# Substitutions in a nanobody against a bacterial OB-fold protein

The target is a bacterial Zn-ribbon domain-containing OB-fold protein.

Target sequence: MGSQFLIGLRDKKKIMGMRCPTCNRVYVPARSACKDCFGQLSEWVEVSDKGTLLTYTICNQPNRVQPTALPIVYGIIQLDGADTGFVHMLGEVEPEQLRIGMRVQAVFKEKRDASILDIKYFKPLA

Starting nanobody, numbered sequentially: QVQLVESGGGLVQAGGSLRLSCAASGSIADFQLLGWYRQAPGKQRELVAAILKGFGIIYADSVKGRFTLSRDNAKNTVYLQMNSLKPEDTAVYYCNVLDDTFYWGQGTQVTVSS

Co-folded model of the target and the binder:
Amino acid sequence: MGSQFLIGLRDKKKIMGMRCPTCNRVYVPARSACKDCFGQLSEWVEVSDKGTLLTYTICNQPNRVQPTALPIVYGIIQLDGADTGFVHMLGEVEPEQLRIGMRVQAVFKEKRDASILDIKYFKPLA
Amino acid sequence: QVQLVESGGGLVQAGGSLRLSCAASGSIADFQLLGWYRQAPGKQRELVAAILKGFGIIYADSVKGRFTLSRDNAKNTVYLQMNSLKPEDTAVYYCNVLDDTFYWGQGTQVTVSS
Repeated sequence: MGSQFLIGLRDKKKIMGMRCPTCNRVYVPARSACKDCFGQLSEWVEVSDKGTLLTYTICNQPNRVQPTALPIVYGIIQLDGADTGFVHMLGEVEPEQLRIGMRVQAVFKEKRDASILDIKYFKPLA
Repeated sequence: QVQLVESGGGLVQAGGSLRLSCAASGSIADFQLLGWYRQAPGKQRELVAAILKGFGIIYADSVKGRFTLSRDNAKNTVYLQMNSLKPEDTAVYYCNVLDDTFYWGQGTQVTVSS
């Protein structure tokens, strides 16, 4: 995961992707090479902190990386402006409210350290 | 494009073990999700186990303690060690990764006889 991506989370509460100028795909998380043409990627673009839930799973196993009350919901989110999926936790949602296709929004931590966990979780977008 | 080839399925008696392998056509080090799903006849595909980048390994409750997910980045391979197998573990097992998008293997049959 690129350092500019993580710094963007820490310093700006912004989610950055990388655009392939040939294929026009926007990758989140950022990557250095295009999956389609294998060219080097150097163009940073901001994507939305809002997206669509592509799938989810409900886990009754503790997460040692970030303590979270059980059950923990993991989701794959496609952010508006991105052409890829993005793995993260969901929060402020009961498992019974989850549905594929629902709209979600990032919630950032107050204290951030240039980690993917600077995004606390994604919550339902009202 | 990522191509995934599963192997290691077969017929085994209850209480036995199998080890599934999933070989990827490229590096697996940066995949956001690496894991296994399964689908029994007449049922929906369900998560068995996955490595989630940044969040560790998760297991379905029905397999926790019996199945172990691991990977070998040098060989671009994901493994599912299945111990104490039960007839209800009978299914087609699919390797699944998330890179730019989801990629699925063709599946390998696991049959557990009583």

All structures and binding outcomes here are computed predictions, with no experimental measurements behind them.

## 1. G54W

G54W gives a better predicted binder than the starting nanobody. Glycine at this CDR2 position only grazes the target's V65, whereas tryptophan reaches I116 on a target helix. The added hydrophobic contact probably outweighs the loss of packing between binder D99 and target K35. This mutant becomes the incumbent.

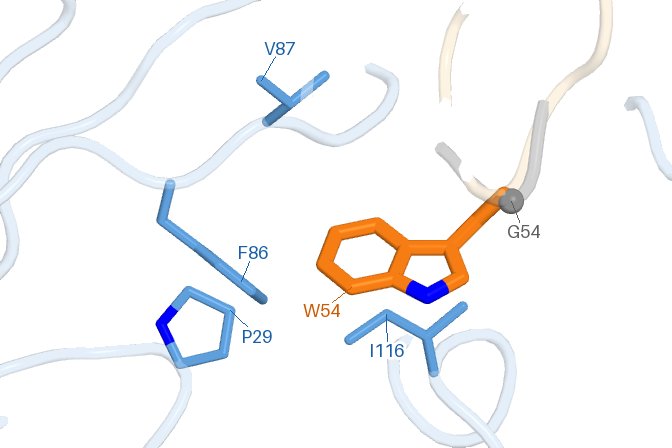
G54W near target P29, F86, V87 and I116, with the old side chain gray, the new one orange and target residues blue. Each close-up shows one of several predicted models, with close polar atoms joined by dashes; the discussion ignores those that don't recur across predictions.

## 2. Q32Y

With Q32Y, the mutant is a poorer predicted binder. The CDR1 glutamine rests against target P29 and V87 and hydrogen-bonds to the backbone of G85 and V87. Tyrosine keeps only the P29 contact, suggesting that the slender amide suits this backbone better than a ring does. Binder D100 also loses its salt bridge to target R25, and a new hydrogen bond from binder K64 to target N60 does not compensate.

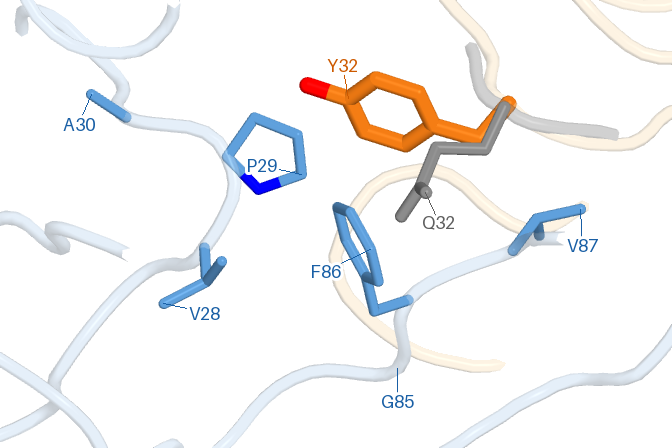
Q32Y beside target P29, G85 and V87.

## 3. F102M

F102M leaves predicted binding about the same. The CDR3 phenylalanine lies against target I76, which methionine scarcely reaches, while binder D100 gains a salt bridge to target R31. Either the ring contributes little or the two changes offset each other. The incumbent stays.

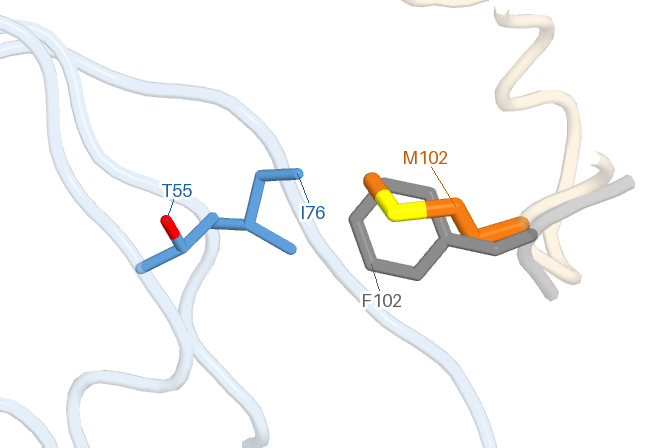
F102M with target T55 and I76.

## 4. F55Y

The F55Y mutant is a poorer predicted binder. In CDR2, phenylalanine nestles among target Y74, V87, H88, M89 and L117. Tyrosine adds a V65 contact and a hydrogen bond to H88, but loses V87 and L117. Accommodating the hydroxyl may draw the ring away from these nonpolar partners.

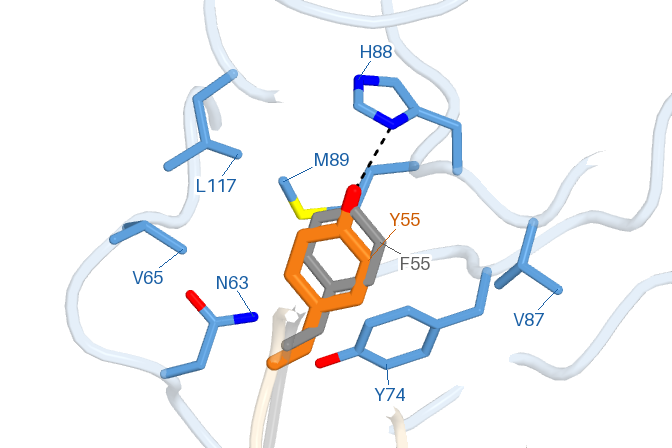
F55Y among target V65, Y74, V87, H88, M89 and L117.

## 5. D100W

Predicted binding is essentially unchanged by D100W, so the incumbent remains. The CDR3 aspartate forms a salt bridge with target R25 and touches Y27, K35 and T84. Tryptophan gives up R25 and K35, but adds contact with P29 and R31 and a hydrogen bond to the P29 backbone. Both keep a main-chain hydrogen bond with target G85. Broader packing seems to make up for the missing charge.

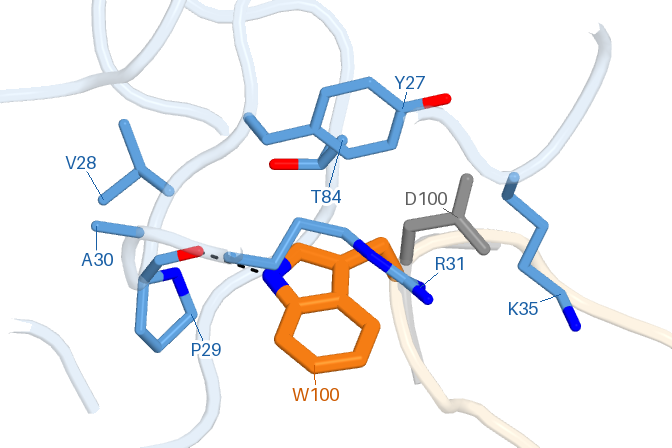
D100W near target Y27, P29, R31, K35 and T84.

## 6. L33G+F102I

L33G+F102I is a comparable predicted binder and is not carried forward. Glycine removes a marginal CDR1 contact with target I76, while isoleucine at 102 meets I76 as phenylalanine did. Binder L98 also picks up target V87. Together, the substitutions appear to preserve enough hydrophobic contact on these target strands.

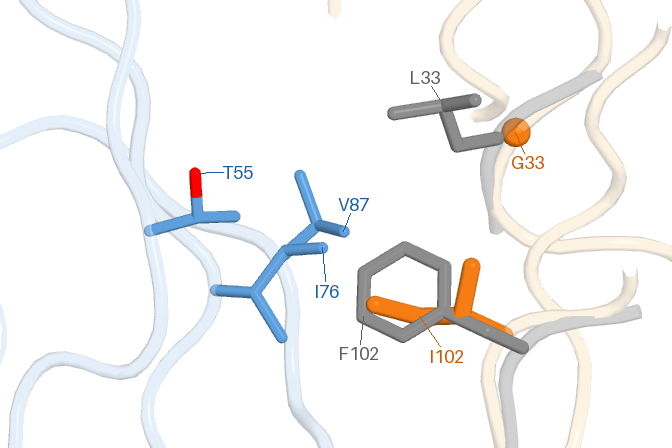
L33G+F102I with target T55, I76 and V87.

## 7. F55L

F55L makes a poorer predicted binder. Leucine retains target Y74, H88 and M89 but, like tyrosine, misses V87 and L117. Being hydrophobic is apparently not enough here: the smaller, branched side chain probably cannot span the pocket as the flat ring does.

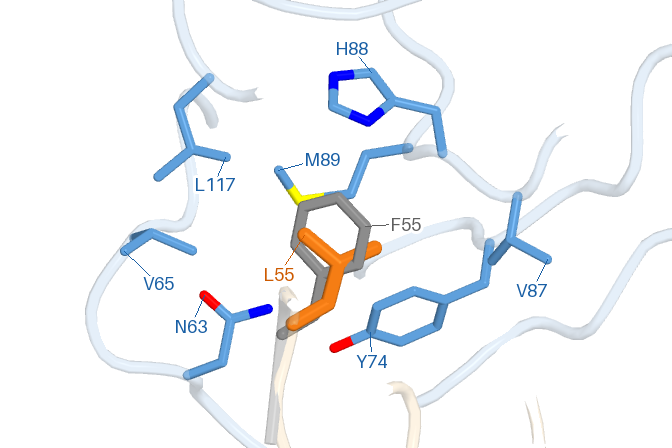
F55L among target Y74, V87, H88, M89 and L117.

## 8. L52S

Introducing L52S yields a poorer predicted binder. The CDR2 leucine leans on target Y74, whereas serine finds no stable partner. Binder F55 also loses target L117, and binder I58 loses target C59, despite gains in CDR1. A substantial side chain at 52 may both cover Y74 and brace its neighbors.

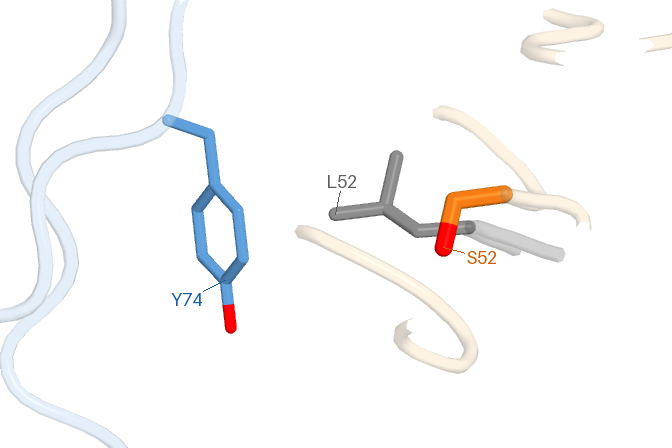
L52S beside target Y74.

## 9. F55D

F55D is a far poorer predicted binder. The mutant has no reliably modelled binding arrangement, so its contacts cannot be read. A likely cause is that a short, charged side chain, which is costly to bury, replaces the ring that filled a largely nonpolar pocket.

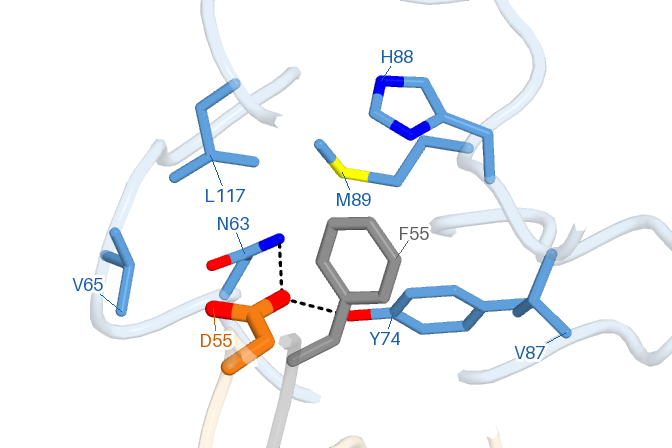
F55D with target Y74, V87, H88, M89 and L117.

## 10. L98Y

L98Y produces a better predicted binder. Leucine at this CDR3 position contacts target I76. Tyrosine keeps that contact and extends to G85, touching it and hydrogen-bonding to its backbone, while binder F102 gains target T55. The longer reach and the hydrogen bond are both plausible contributors. The new incumbent carries G54W+L98Y.

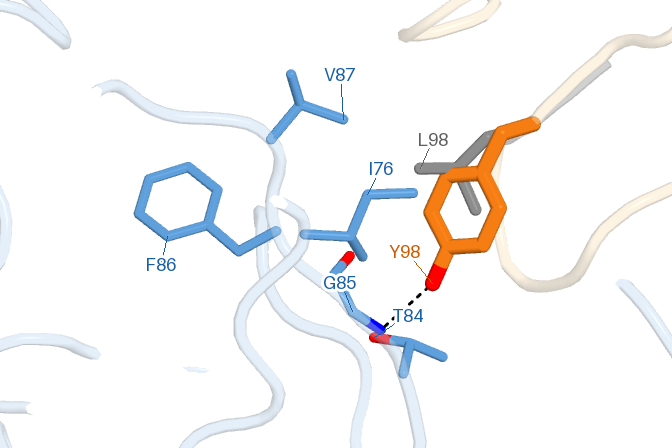
L98Y near target I76, G85 and V87.

## 11. K53L+T101R

The K53L+T101R mutant is a better predicted binder and takes over as incumbent. Neither lysine nor leucine at CDR2 position 53 holds a lasting target contact. In CDR3, threonine 101 has none either, but arginine forms a salt bridge with target D36. It also sits near the like-charged target R25, and binder F102 loses target T55. The salt bridge is the most visible gain, but the credit cannot be divided between the substitutions.

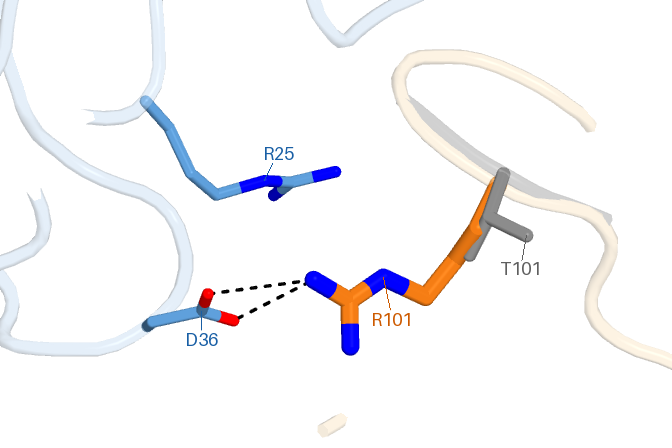
T101R with target R25 and D36.

## 12. D99E

Despite conserving the charge, D99E is a poorer predicted binder. The CDR3 aspartate forms salt bridges with target R31 and K35, while glutamate keeps only R31. The extra methylene probably moves the carboxylate out of position to serve both.

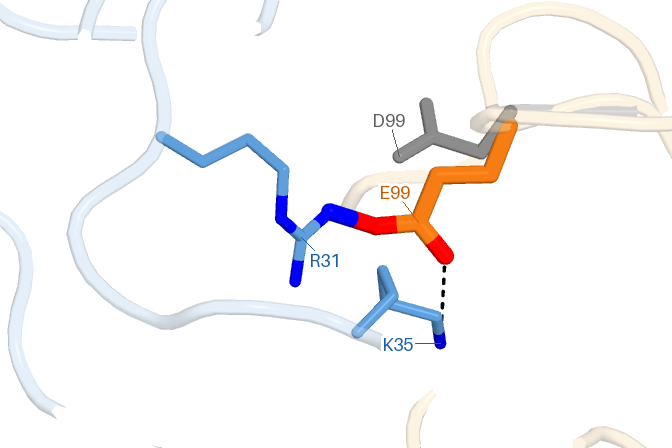
D99E beside target R31 and K35.

## 13. L52Y

L52Y is neither a better nor a poorer predicted binder, and the incumbent holds. Tyrosine preserves leucine's contact with target Y74 and adds V87, which binder Y98 now touches too. Alongside the serine mutant, this suggests that covering Y74 matters, while further bulk adds little.

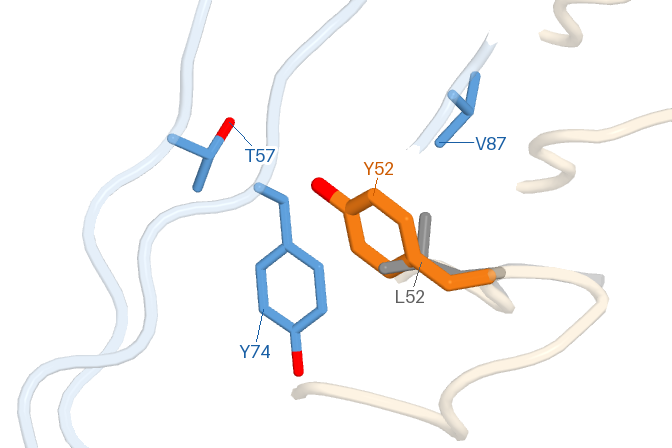
L52Y with target T57, Y74 and V87.

## 14. F31L+D100S

Combining F31L+D100S gives a poorer predicted binder. In CDR1, leucine loses phenylalanine's faint contact with target K35. Serine at 100 keeps target Y27 and T84 and removes a like charge near D36, but gives up the R25 salt bridge and the K35 contact. Unlike tryptophan, it brings no new packing in exchange. That may explain the decline, although F31L could share responsibility.

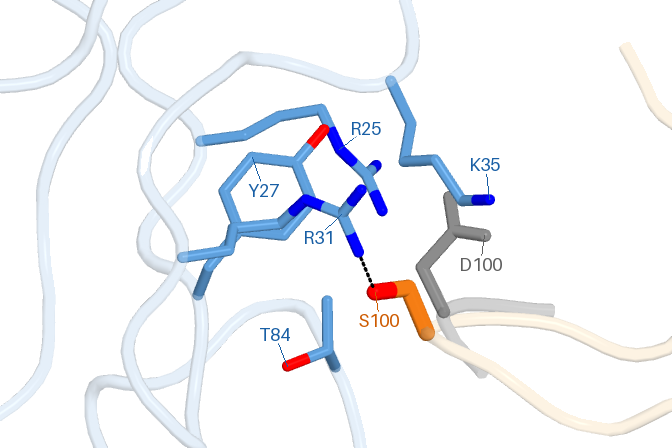
D100S near target R25, Y27, K35 and T84.

## 15. W54Y

W54Y makes no appreciable difference to predicted binding, so tryptophan stays. In the incumbent, it touches target P29, F86 and I116. Tyrosine retains only I116, and binder F55 loses target V87. The contacts do not explain why these losses cost so little, though an aromatic ring reaching I116 may supply most of the benefit over glycine.

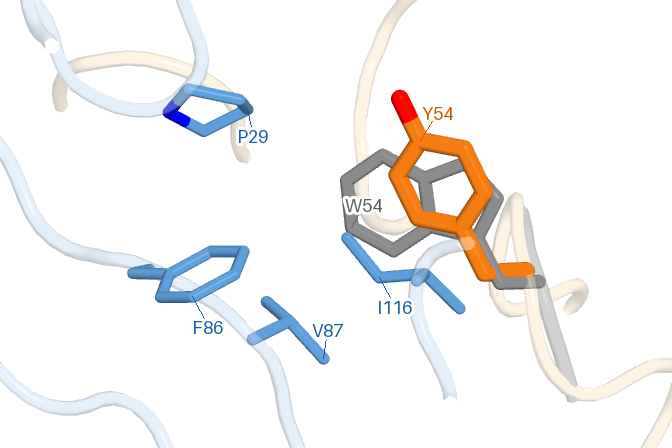
W54Y with target P29, F86, V87 and I116.

## 16. Y98F

The Y98F mutant is an equivalent predicted binder and does not replace the incumbent. Phenylalanine loses the hydrogen bond to the target's G85 backbone, but still contacts I76 and G85 and adds V87. The hydroxyl thus looks dispensable, which points to aromatic packing as the likelier source of the gain over leucine.

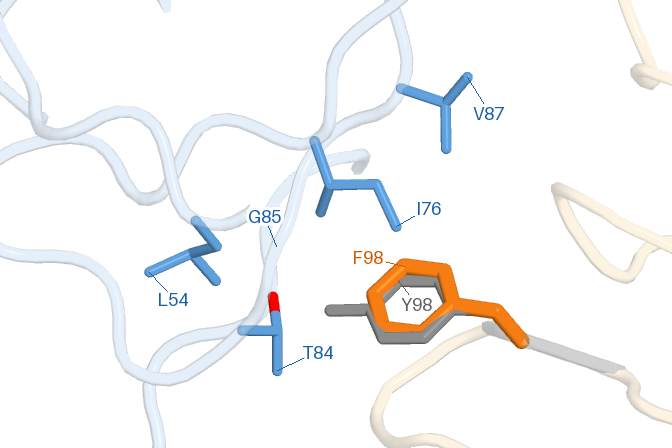
Y98F near target I76, G85 and V87.

## 17. F55M+I57W

F55M+I57W results in a far poorer predicted binder. Methionine keeps target V87, H88 and M89 but loses Y74 and L117. Also in CDR2, tryptophan 57 lacks even isoleucine's slight contact with target Q61, and binder Y59 loses its backbone hydrogen bond to Q61. Binder Y98 gains target V87, to little avail. Removing F55 probably hurts, as in the other mutants there, but its share cannot be separated from that of I57W.

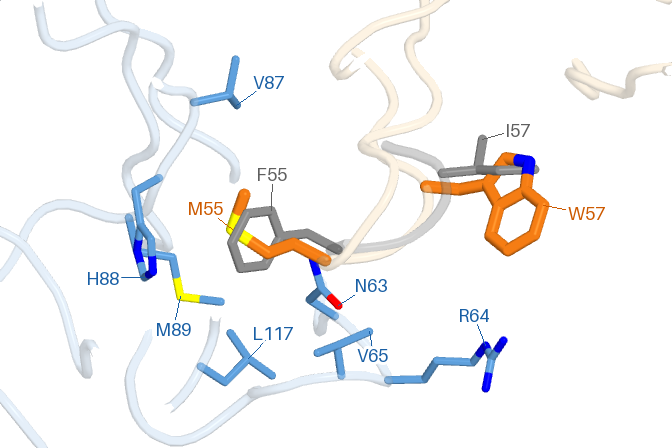
F55M+I57W with target V65, V87, H88, M89 and L117.

## The final design

The best design carries K53L+G54W+L98Y+T101R. It is a far better predicted binder than the starting nanobody, and its interface is modelled with confidence.

Final sequence: QVQLVESGGGLVQAGGSLRLSCAASGSIADFQLLGWYRQAPGKQRELVAAILLWFGIIYADSVKGRFTLSRDNAKNTVYLQMNSLKPEDTAVYYCNVYDDRFYWGQGTQVTVSS

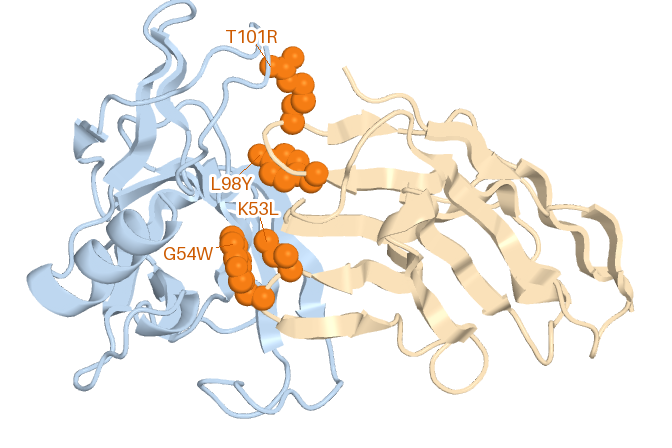
The final complex, with the target pale blue, the binder pale orange and the side chains that differ from the start as orange spheres.

## What this target wants from a binder

The predictions favor a hydrophobic CDR2 centered on F55, which fills the pocket formed by target Y74, V87, H88, M89 and L117. Next to it, they favor tryptophan or tyrosine at binder position 54 to reach target I116, and leucine or tyrosine at 52 to cover target Y74. In CDR3, tyrosine or phenylalanine at 98 suits target I76 and G85, while 102 tolerates other hydrophobic side chains.

At the polar contacts, the predictions favor binder Q32 against the backbone of target G85 and V87, and binder D99 between target R31 and K35. Position 100 accepts either aspartate for a salt bridge or tryptophan for packing. Arginine at 101, facing target D36, is favored in combination with leucine at 53.

They argue against replacing F55, especially with a charged residue like aspartate, and against serine at 52, tyrosine at 32 or glutamate at 99. The pairs F31L+D100S and F55M+I57W are also best avoided.